# Reshaping a minibinder for a Caryophanon macro domain protein

Target, a macro domain-containing protein from Caryophanon: MPYEFVNTPIEQMSVEAIVNPTNMFMQFSEGLSARLSECAGPAMQQDCTKLAPLHADEILITQGYNLPAKWVLHVLVPQWIEQGEEAISLCYARILQDAVTQRIHSLAMPLLCCEQVGFPKERSRQLATEVMDVFLRKHPTLHIYITDEQTPSA

Starting binder, 91 residues: RSEEESLLYLLKIILYFKVNPVGFKSYEDFKKQLKNFLSPKEFKITEKLFEIALKIAEEIVEEFGEPSYEEVDAIIDYIEENGIAKKYLNQ

Structure prediction before any mutation:
């Protein structure tokens, strides 16, 4: 299968790239971003603070620092409240296109808008699946892991 | 950095927030993160400047609606070029 759903925390994924959904300041103080920052070390936050603010259509690529992943794709959480669910679908598509453009072959990402703003997980999963089903027909060498943030190990 | 420069920068950031507020839990969350963002940049932001920037941003949105990211830069240039920021600071 070209994509799979996994329970592994994203900061533990040994893939070429992981996705960090964030806000314009790229302040990695809570949730997924805090876990990434903690694992990456302080340099990721420091570098991203210098490059902020992040704009809506921009994907900022950084090194993985101390993360198992080689790259981190920092993206702005989609403005779905004003622009509808299509904004979420477009964000998924932009991430996949950027991964292909950067010649990334393995990518891990969370369900968008869920942790950050409470969008329903099942609906975000449906949107991601619809985008991936169409996109991966043209790009069969890209393997995608969708991570679930609710499974801390004991 | 002049008071006008600080006001224009703060206004720019507030307008970006209005373009996409979804990445923040609340307005208070935005204010907290803004404070942390500005601290290492050595900005001197007074409560007065923040209130002025908010007032200008609210008037822009009321009159023209929420701007796009491209429109934000044009709005800031217009406000600077027409002395609008200086007018508010002199009140």
């Amino acid at each position: 299968m070209p994509y799979e759903f996994v329970n592994t925390p994203i900061e533990q994924m040994s893939v070429e790239a992981i996705v960090n959904p964030t806000n314009m300041f790229m302040q990695f103080s809570e949730g997924l971003s805090a876990r990434l920052s903690e694992c990456a070390g302080p340099a990721m936050q420091q570098d991203c603070t210098k490059l902020a603010p992040l704009h809506a259509d921009e994907i900022l690529i950084t090194q993985g620092y101390n993360l198992p992943a080689k790259w981190v794709l920092h993206v702005l959480v989609p403005q779905w409240i004003e622009q509808g669910e299509e904004a979420i679908s477009l964000c998924y598509a932009r991430i996949l296109q950027d991964a292909v453009t950067q010649r990334i072959h393995s990518l891990a990402m969370p369900l968008l808008c869920c942790e950050q703003v409470g969008f329903p997980k099942e609906r975000s999963r449906q949107l991601a699946t619809e985008v991936m089903d169409v996109f991966l027909r043209k790009h069969p060498t890209l393997h995608i892991y969708i991570t679930d943030e609710q499974t801390p190990s004991a | 950095r002049s008071e006008e420069e600080s006001l224009l920068y703060l206004l720019k950031i507030i307008l970006y927030f209005k373009v996409n507020p979804v990445g923040f839990k609340s307005y208070e969350d935005f204010k907290k993160q803004l404070k942390n963002f500005l601290s290492p940049k050595e900005f001197k932001i007074t409560e007065k400047l923040f209130e002025i920037a908010l007032k200008i941003a609210e008037e822009i949105v009321e009159e023209f609606g929420e701007p796009s990211y491209e429109e934000v830069d044009a709005i800031i240039d217009y406000i600077e070029e027409n002395g609008i920021a200086k007018k508010y600071l002199n009140q």

The site is made mostly of target loops, including Asn23–Phe25, Ala52–Ala56 and Val77–Gln79. All structures and binding changes here are computed predictions, unconfirmed by measurement. Each variant makes substitutions in the incumbent, the best binder so far, and is compared with it.

## Variant 1

Q: Should I prioritize Glu66→Leu when choosing binders to make?

A: No particular reason; predicted binding is about unchanged, and the incumbent stays. Loop residue Glu66 lies near the target's like-charged Glu82. Leucine removes that pairing but finds no lasting contact, suggesting the repulsion matters little.

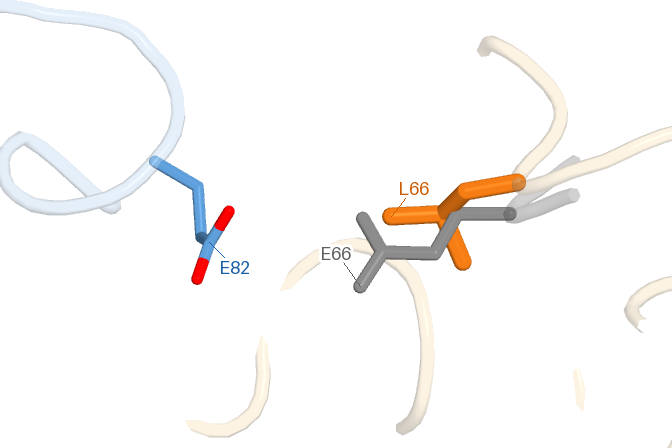
Glu66→Leu near target Glu82, with the old side chain gray, the new one orange and target residues blue. These views use one predicted model apiece and draw its polar contacts as dashes; the text goes by what most predictions agree on, which may be fewer bonds.

## Variant 2

Q: Does Val19→Tyr improve binding?

A: No, a large regression is predicted. Val19, in helix 1, only grazes target Gln79. The variant has no reliable pose, perhaps because a bulky ring does not fit here.

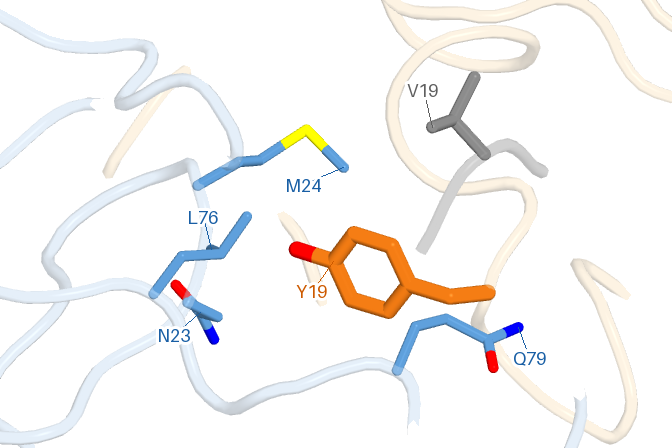
Val19→Tyr overlaid on the earlier pose, with target Asn23, Met24, Leu76 and Gln79.

## Variant 3

Q: Which binds more tightly, Ile13→Leu or the incumbent?

A: The variant, by prediction, so it becomes the incumbent. Ile13, in helix 1, rests against target Phe25 and Pro53. Leucine keeps both and reaches Met24 too. Branching farther from the backbone, it may fit this greasy patch better.

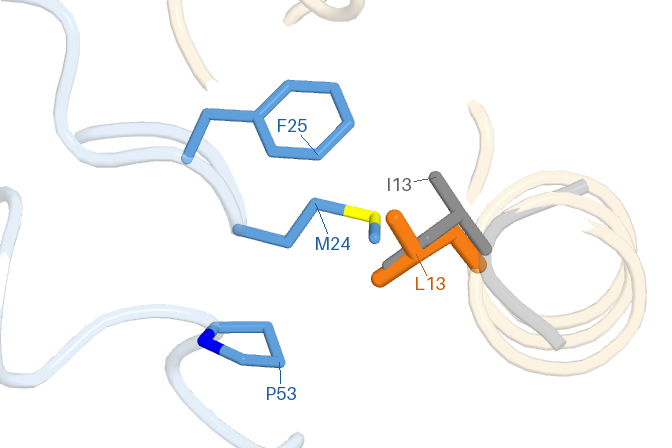
Ile13→Leu with target Met24, Phe25 and Pro53.

## Variant 4

Q: True or false: Asn20→Asp would favor binding.

A: False; it is predicted to disfavor binding and is dropped. Loop residue Asn20 hydrogen-bonds to the backbone of target Val77 and touches Gln79. Aspartate keeps only the Gln79 contact. It lacks the amide's hydrogen-bond donor, a plausible cost in this pose.

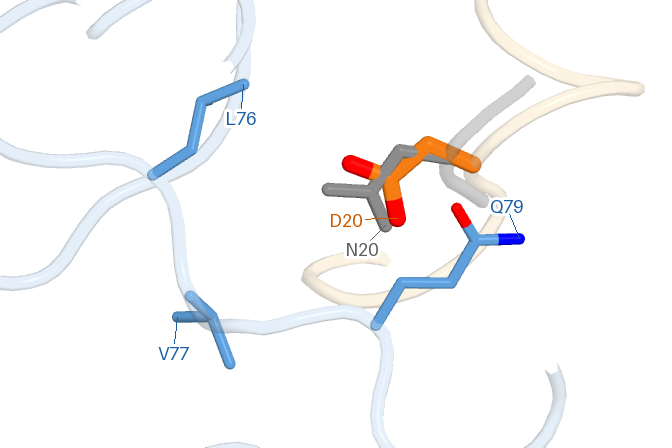
Asn20→Asp with target Leu76, Val77 and Gln79.

## Variant 5

Q: Would Gln33→Arg + Leu34→Ile + Tyr69→His be preferred over the incumbent?

A: No, the incumbent is expected to bind far better. In helix 2, Gln33 hydrogen-bonds to target Asn23 and joins Leu34 against target Phe25. Tyr69, in helix 4, covers target His55 and Ala56. No dependable pose emerges, and the three effects cannot be separated.

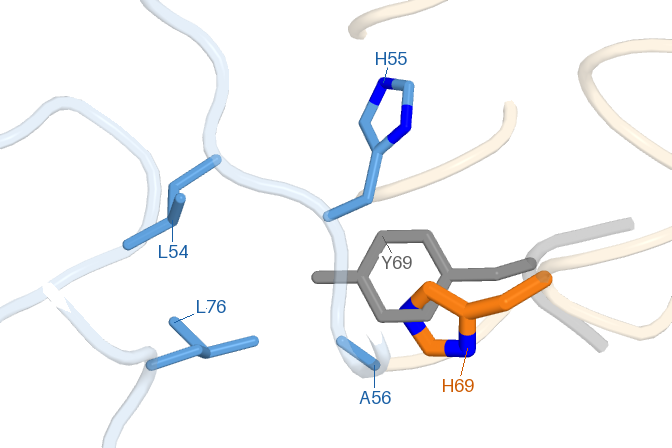
Tyr69→His with target Leu54, His55, Ala56 and Leu76.

## Variant 6

Q: Is Lys44→Phe worth prioritizing?

A: Not particularly; computed binding is about the same, so the incumbent remains. Neither side chain at this loop position holds a target contact, so the ring apparently has nothing to bury itself against.

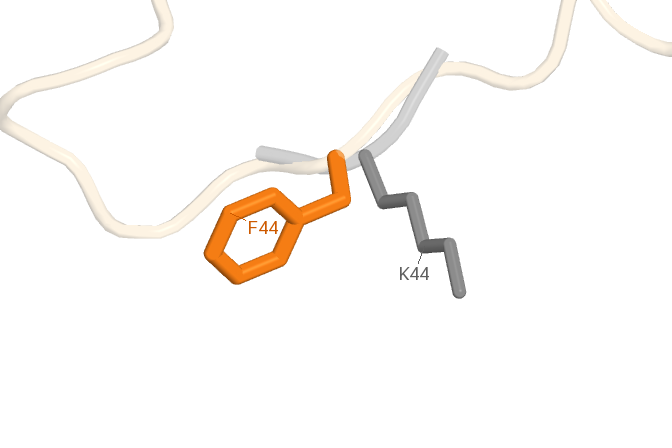
Lys44→Phe, with no target residue close enough to draw.

## Variant 7

Q: Does Asn20→Glu represent an improvement?

A: No, it is a large predicted regression, with no trustworthy pose. Like aspartate, glutamate cannot donate a side-chain hydrogen bond to the backbone of target Val77, and its extra length may compound the mismatch.

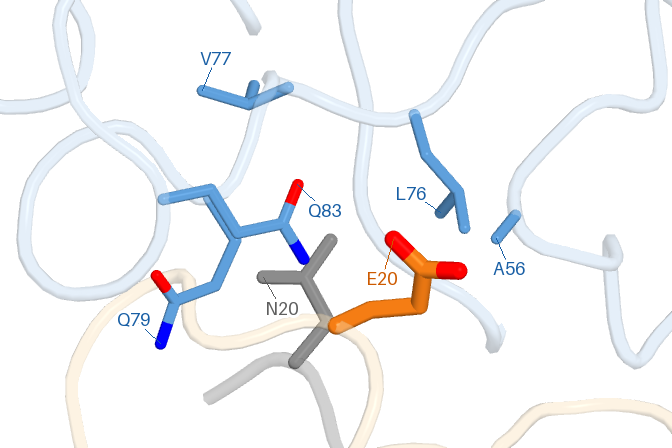
Asn20→Glu overlaid on the earlier pose, with target Leu76, Val77 and Gln79.

## Variant 8

Q: Compare Tyr16→Leu + Asn20→Arg + Lys25→Met with the incumbent: which binds more tightly?

A: The incumbent, by a wide computed margin. Tyr16, in helix 1, lies against target Met24, Pro53 and His55, hydrogen-bonding to the last. Loop residue Lys25 forms a salt bridge with target Glu30. Removing that ring and that charge while replacing Asn20 leaves the pose uncertain, and any of the three could be responsible.

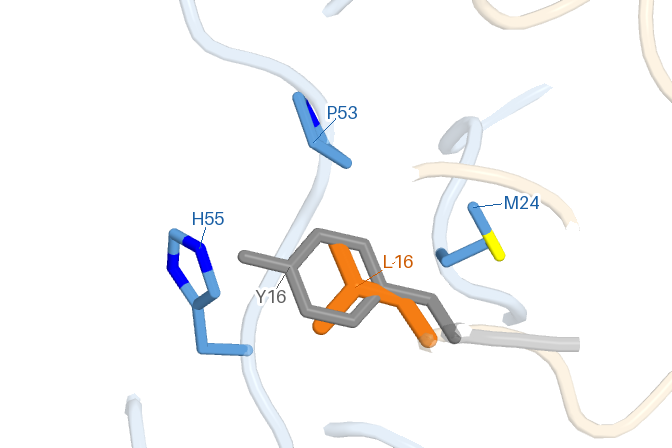
Tyr16→Leu overlaid on the earlier pose, with target Met24, Pro53 and His55.

## Variant 9

Q: True or false: Leu34→Met + Pro40→Ile + Thr46→Asn would favor binding.

A: True, as modelled, and all three are carried forward. In helix 2, Met34 keeps leucine's contact with target Phe25, while Ile40 settles against target Thr49, which proline only brushed. Loop position 46 has no stable contact either way.

New hydrogen bonds link binder Asn36 to target Gln27, and binder Lys41 to the backbone of target Lys50 and Ala52. Helix 2 may sit more snugly, though no single substitution can claim the credit.

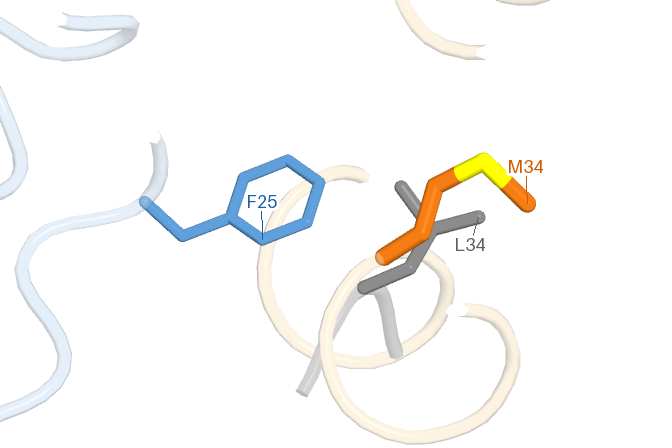
Leu34→Met with target Phe25.

## Variant 10

Q: Would Lys25→Glu + Tyr69→Ile + Val72→Ile engage the target better than the incumbent?

A: No, predicted binding is far poorer, with no reliable pose. Glutamate puts a like charge where Lys25 pairs with target Glu30, and isoleucine replaces the Tyr69 ring against target Ala56. Either could hurt. Val72, in helix 4, has no regular target contact to lose.

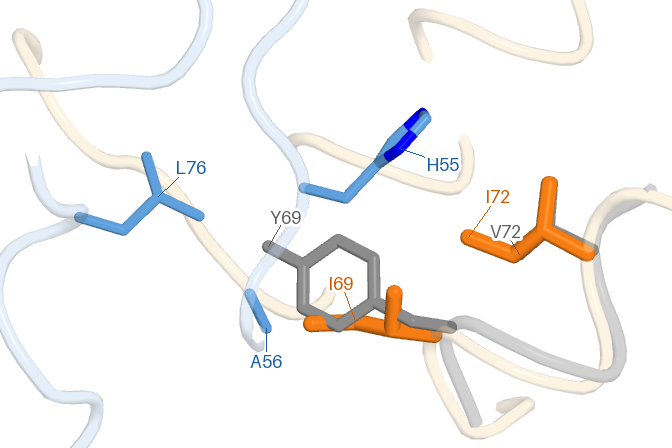
Tyr69→Ile + Val72→Ile overlaid on the earlier pose, with target His55, Ala56 and Leu76.

## Variant 11

Q: Should I prioritize Leu13→Met + Phe30→Met + Phe37→Gln?

A: No; expected binding falls sharply, and the pose is unresolved. All three original residues touch target Phe25, with Leu13 also reaching Pro53, Phe30 reaching Met24 and Phe37 reaching Ala52. Trading two helix 2 rings for flexible or polar side chains probably loosens this hydrophobic cluster.

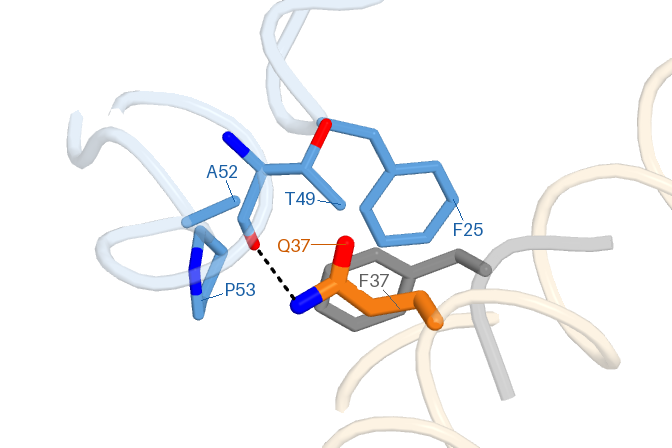
Phe37→Gln with target Phe25, Thr49, Ala52 and Pro53.

## Variant 12

Q: Does Pro21→Val + Phe24→Met + Lys25→Pro improve binding?

A: No, the prediction is a large regression, without a credible pose. In this binder loop, Pro21 meets target Gln79, Phe24 spans target Asn23, Met24 and Phe25, and Lys25 pairs with target Glu30. Besides losing a ring and a charge, the loop has its proline relocated, which may reshape it.

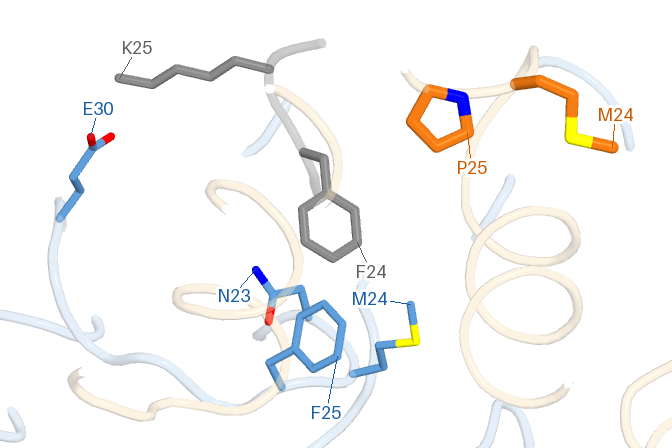
Phe24→Met + Lys25→Pro overlaid on the earlier pose, with target Asn23, Met24, Phe25 and Glu30.

## Variant 13

Q: Which binds more tightly, Val22→Lys + Gly23→Asn + Tyr69→Asn or the incumbent?

A: The incumbent is predicted to, by far. Loop residue Val22 nestles among target Val77, Gln79 and Val117, Gly23's backbone hydrogen-bonds to target Asn23, and Tyr69 touches target Ala56. The variant cannot be placed with confidence. Charge in a largely nonpolar spot, a less flexible loop and the lost ring are all candidate causes.

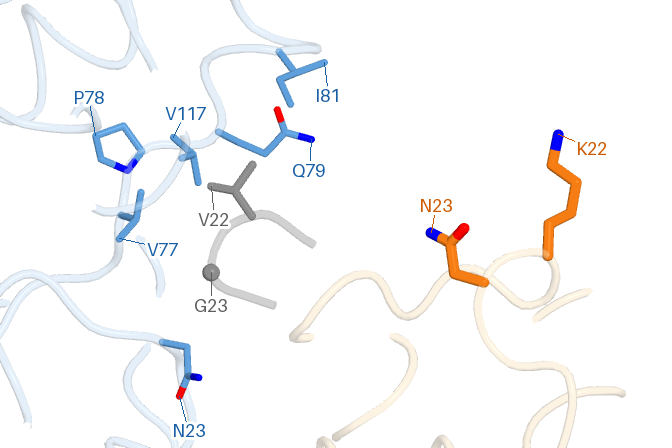
Val22→Lys + Gly23→Asn overlaid on the earlier pose, with target Asn23, Val77, Gln79 and Val117.

## Variant 14

Q: True or false: Asn20→Asp + Phe50→Leu + Pro67→Leu would favor binding.

A: True; the predicted gain is large, making this the incumbent. The pose shifts. Asp20 lies against target Ala56, giving up asparagine's contacts with Val77 and Gln79, and binder Gly23 now bonds to target Val77, backbone to backbone. Binder Val22 trades target Gln79 and Val117 for Leu76, Phe37 gains target Gln27, and Lys25 loses its salt bridge.

Positions 50, in helix 3, and 67, in a loop, have no steady target contact before or after. Since Asn20→Asp alone fared worse in an earlier incumbent, these substitutions may act indirectly, allowing a pose that accommodates aspartate.

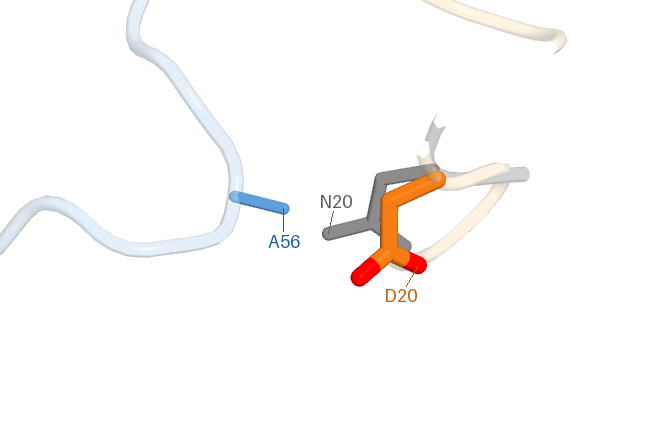
Asn20→Asp with target Ala56, the old binder overlaid on the new pose.

## Variant 15

Q: Would Gln33→Val be preferred over the incumbent?

A: No, the incumbent binds far better in the prediction. Valine keeps contact with target Phe25 and adds Gln27, but cannot make glutamine's hydrogen bond to target Asn23. Binder Ile40 also loses target Gln27. New hydrogen bonds from binder Asp20 to target Gln83 and from Lys25's backbone to target Gln79 do not compensate, suggesting that the Asn23 bond matters.

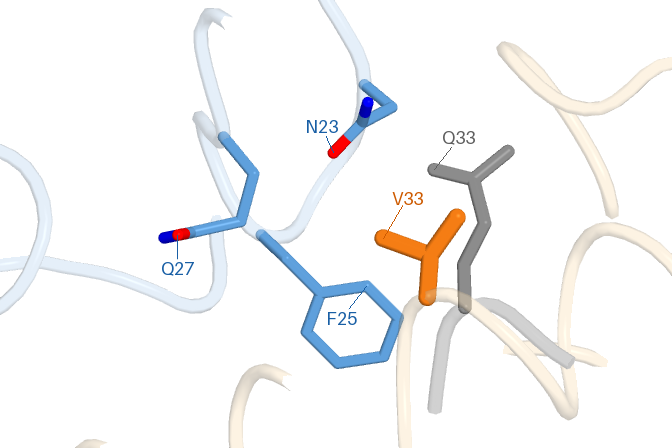
Gln33→Val with target Asn23, Phe25 and Gln27.

## Variant 16

Q: Should I prioritize Phe17→Leu + Ser26→Met + Phe30→Trp?

A: No; computed binding drops steeply, and no convincing pose remains. Phe17, in helix 1, only skims target Met24, and loop residue Ser26 has no lasting contact. Phe30 sits against target Met24 and Phe25, where tryptophan may be too large, but its effect is not isolated.

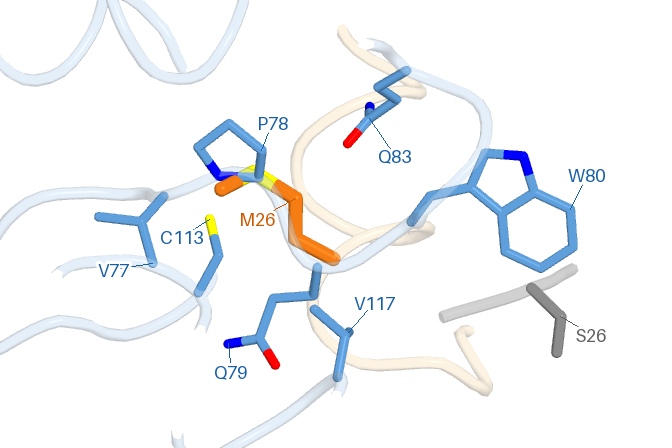
Ser26→Met overlaid on the earlier pose, with target residues including Val77, Gln79 and Val117.

## Variant 17

Q: Does Asp20→Tyr + Phe24→Ala + Lys41→Pro represent an improvement?

A: No, a large regression is predicted. Tyr20 only grazes target Ala56 and Pro78. Ala24 loses the ring's hold on target Asn23, Met24 and Phe25, merely brushing Gln79. Pro41 forfeits lysine's hydrogen bond to the backbone of target Thr49.

Binder Leu13 also loses target Phe25, and Tyr16 loses target Met24 and Pro53. New contacts from binder Tyr9 to target Pro53 and Ile40 to target Thr49 seem too little to offset the thinner central packing.

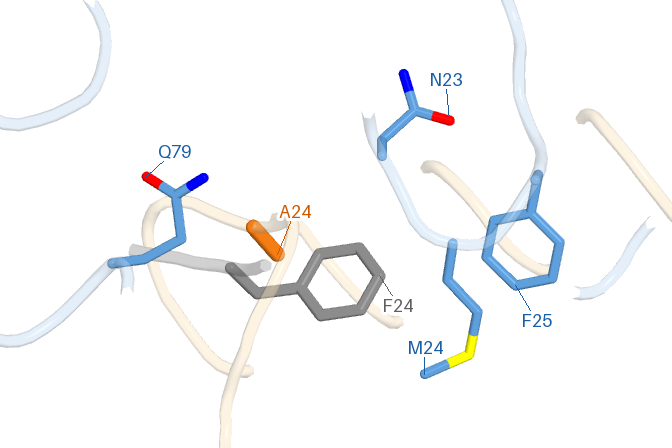
Phe24→Ala with target Asn23, Met24, Phe25 and Gln79.

## What this target wants

The best design is variant 14, predicted to bind far better than the start, with a confidently modelled interface. It carries Ile13→Leu + Asn20→Asp + Leu34→Met + Pro40→Ile + Thr46→Asn + Phe50→Leu + Pro67→Leu.

Final binder: RSEEESLLYLLKLILYFKVDPVGFKSYEDFKKQMKNFLSIKEFKINEKLLEIALKIAEEIVEEFGELSYEEVDAIIDYIEENGIAKKYLNQ

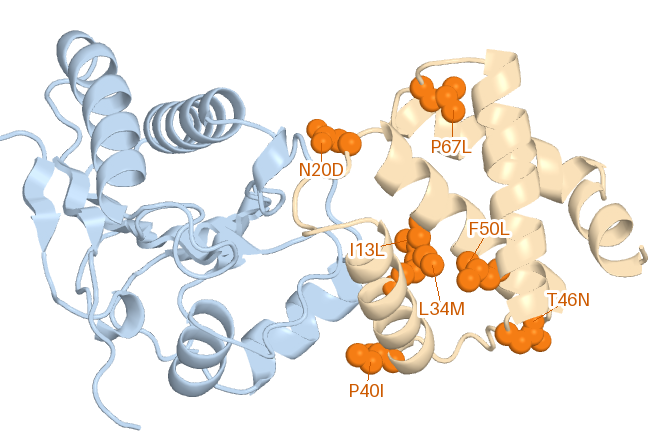
The final complex, with the target pale blue, the binder pale orange and side chains that differ from the start as orange spheres.

The predictions favor a hydrophobic cradle around target Met24, Phe25 and Pro53: binder Leu13 and Met34, with aromatic rings at 16, 24, 30 and 37. Apart from leucine at 13, these preferences rest on contacts and combined substitutions.

Around that core, the favored binder keeps Gln33 bonded to target Asn23, Tyr16 to His55, Lys41 to the Thr49 backbone and Tyr69 to the Ala56 backbone. Its loop offers a small nonpolar Val22 and the backbone of Gly23 to the target's Leu76–Pro78 stretch. Position 20 depends on context, with asparagine favored in the earlier pose and aspartate accommodated in the shifted one.

The predictions argue against tyrosine at 19, glutamate at 20, valine at 33 and combinations that strip rings from the cradle. Added hydrophobicity at 44 or 66 brings no evident benefit.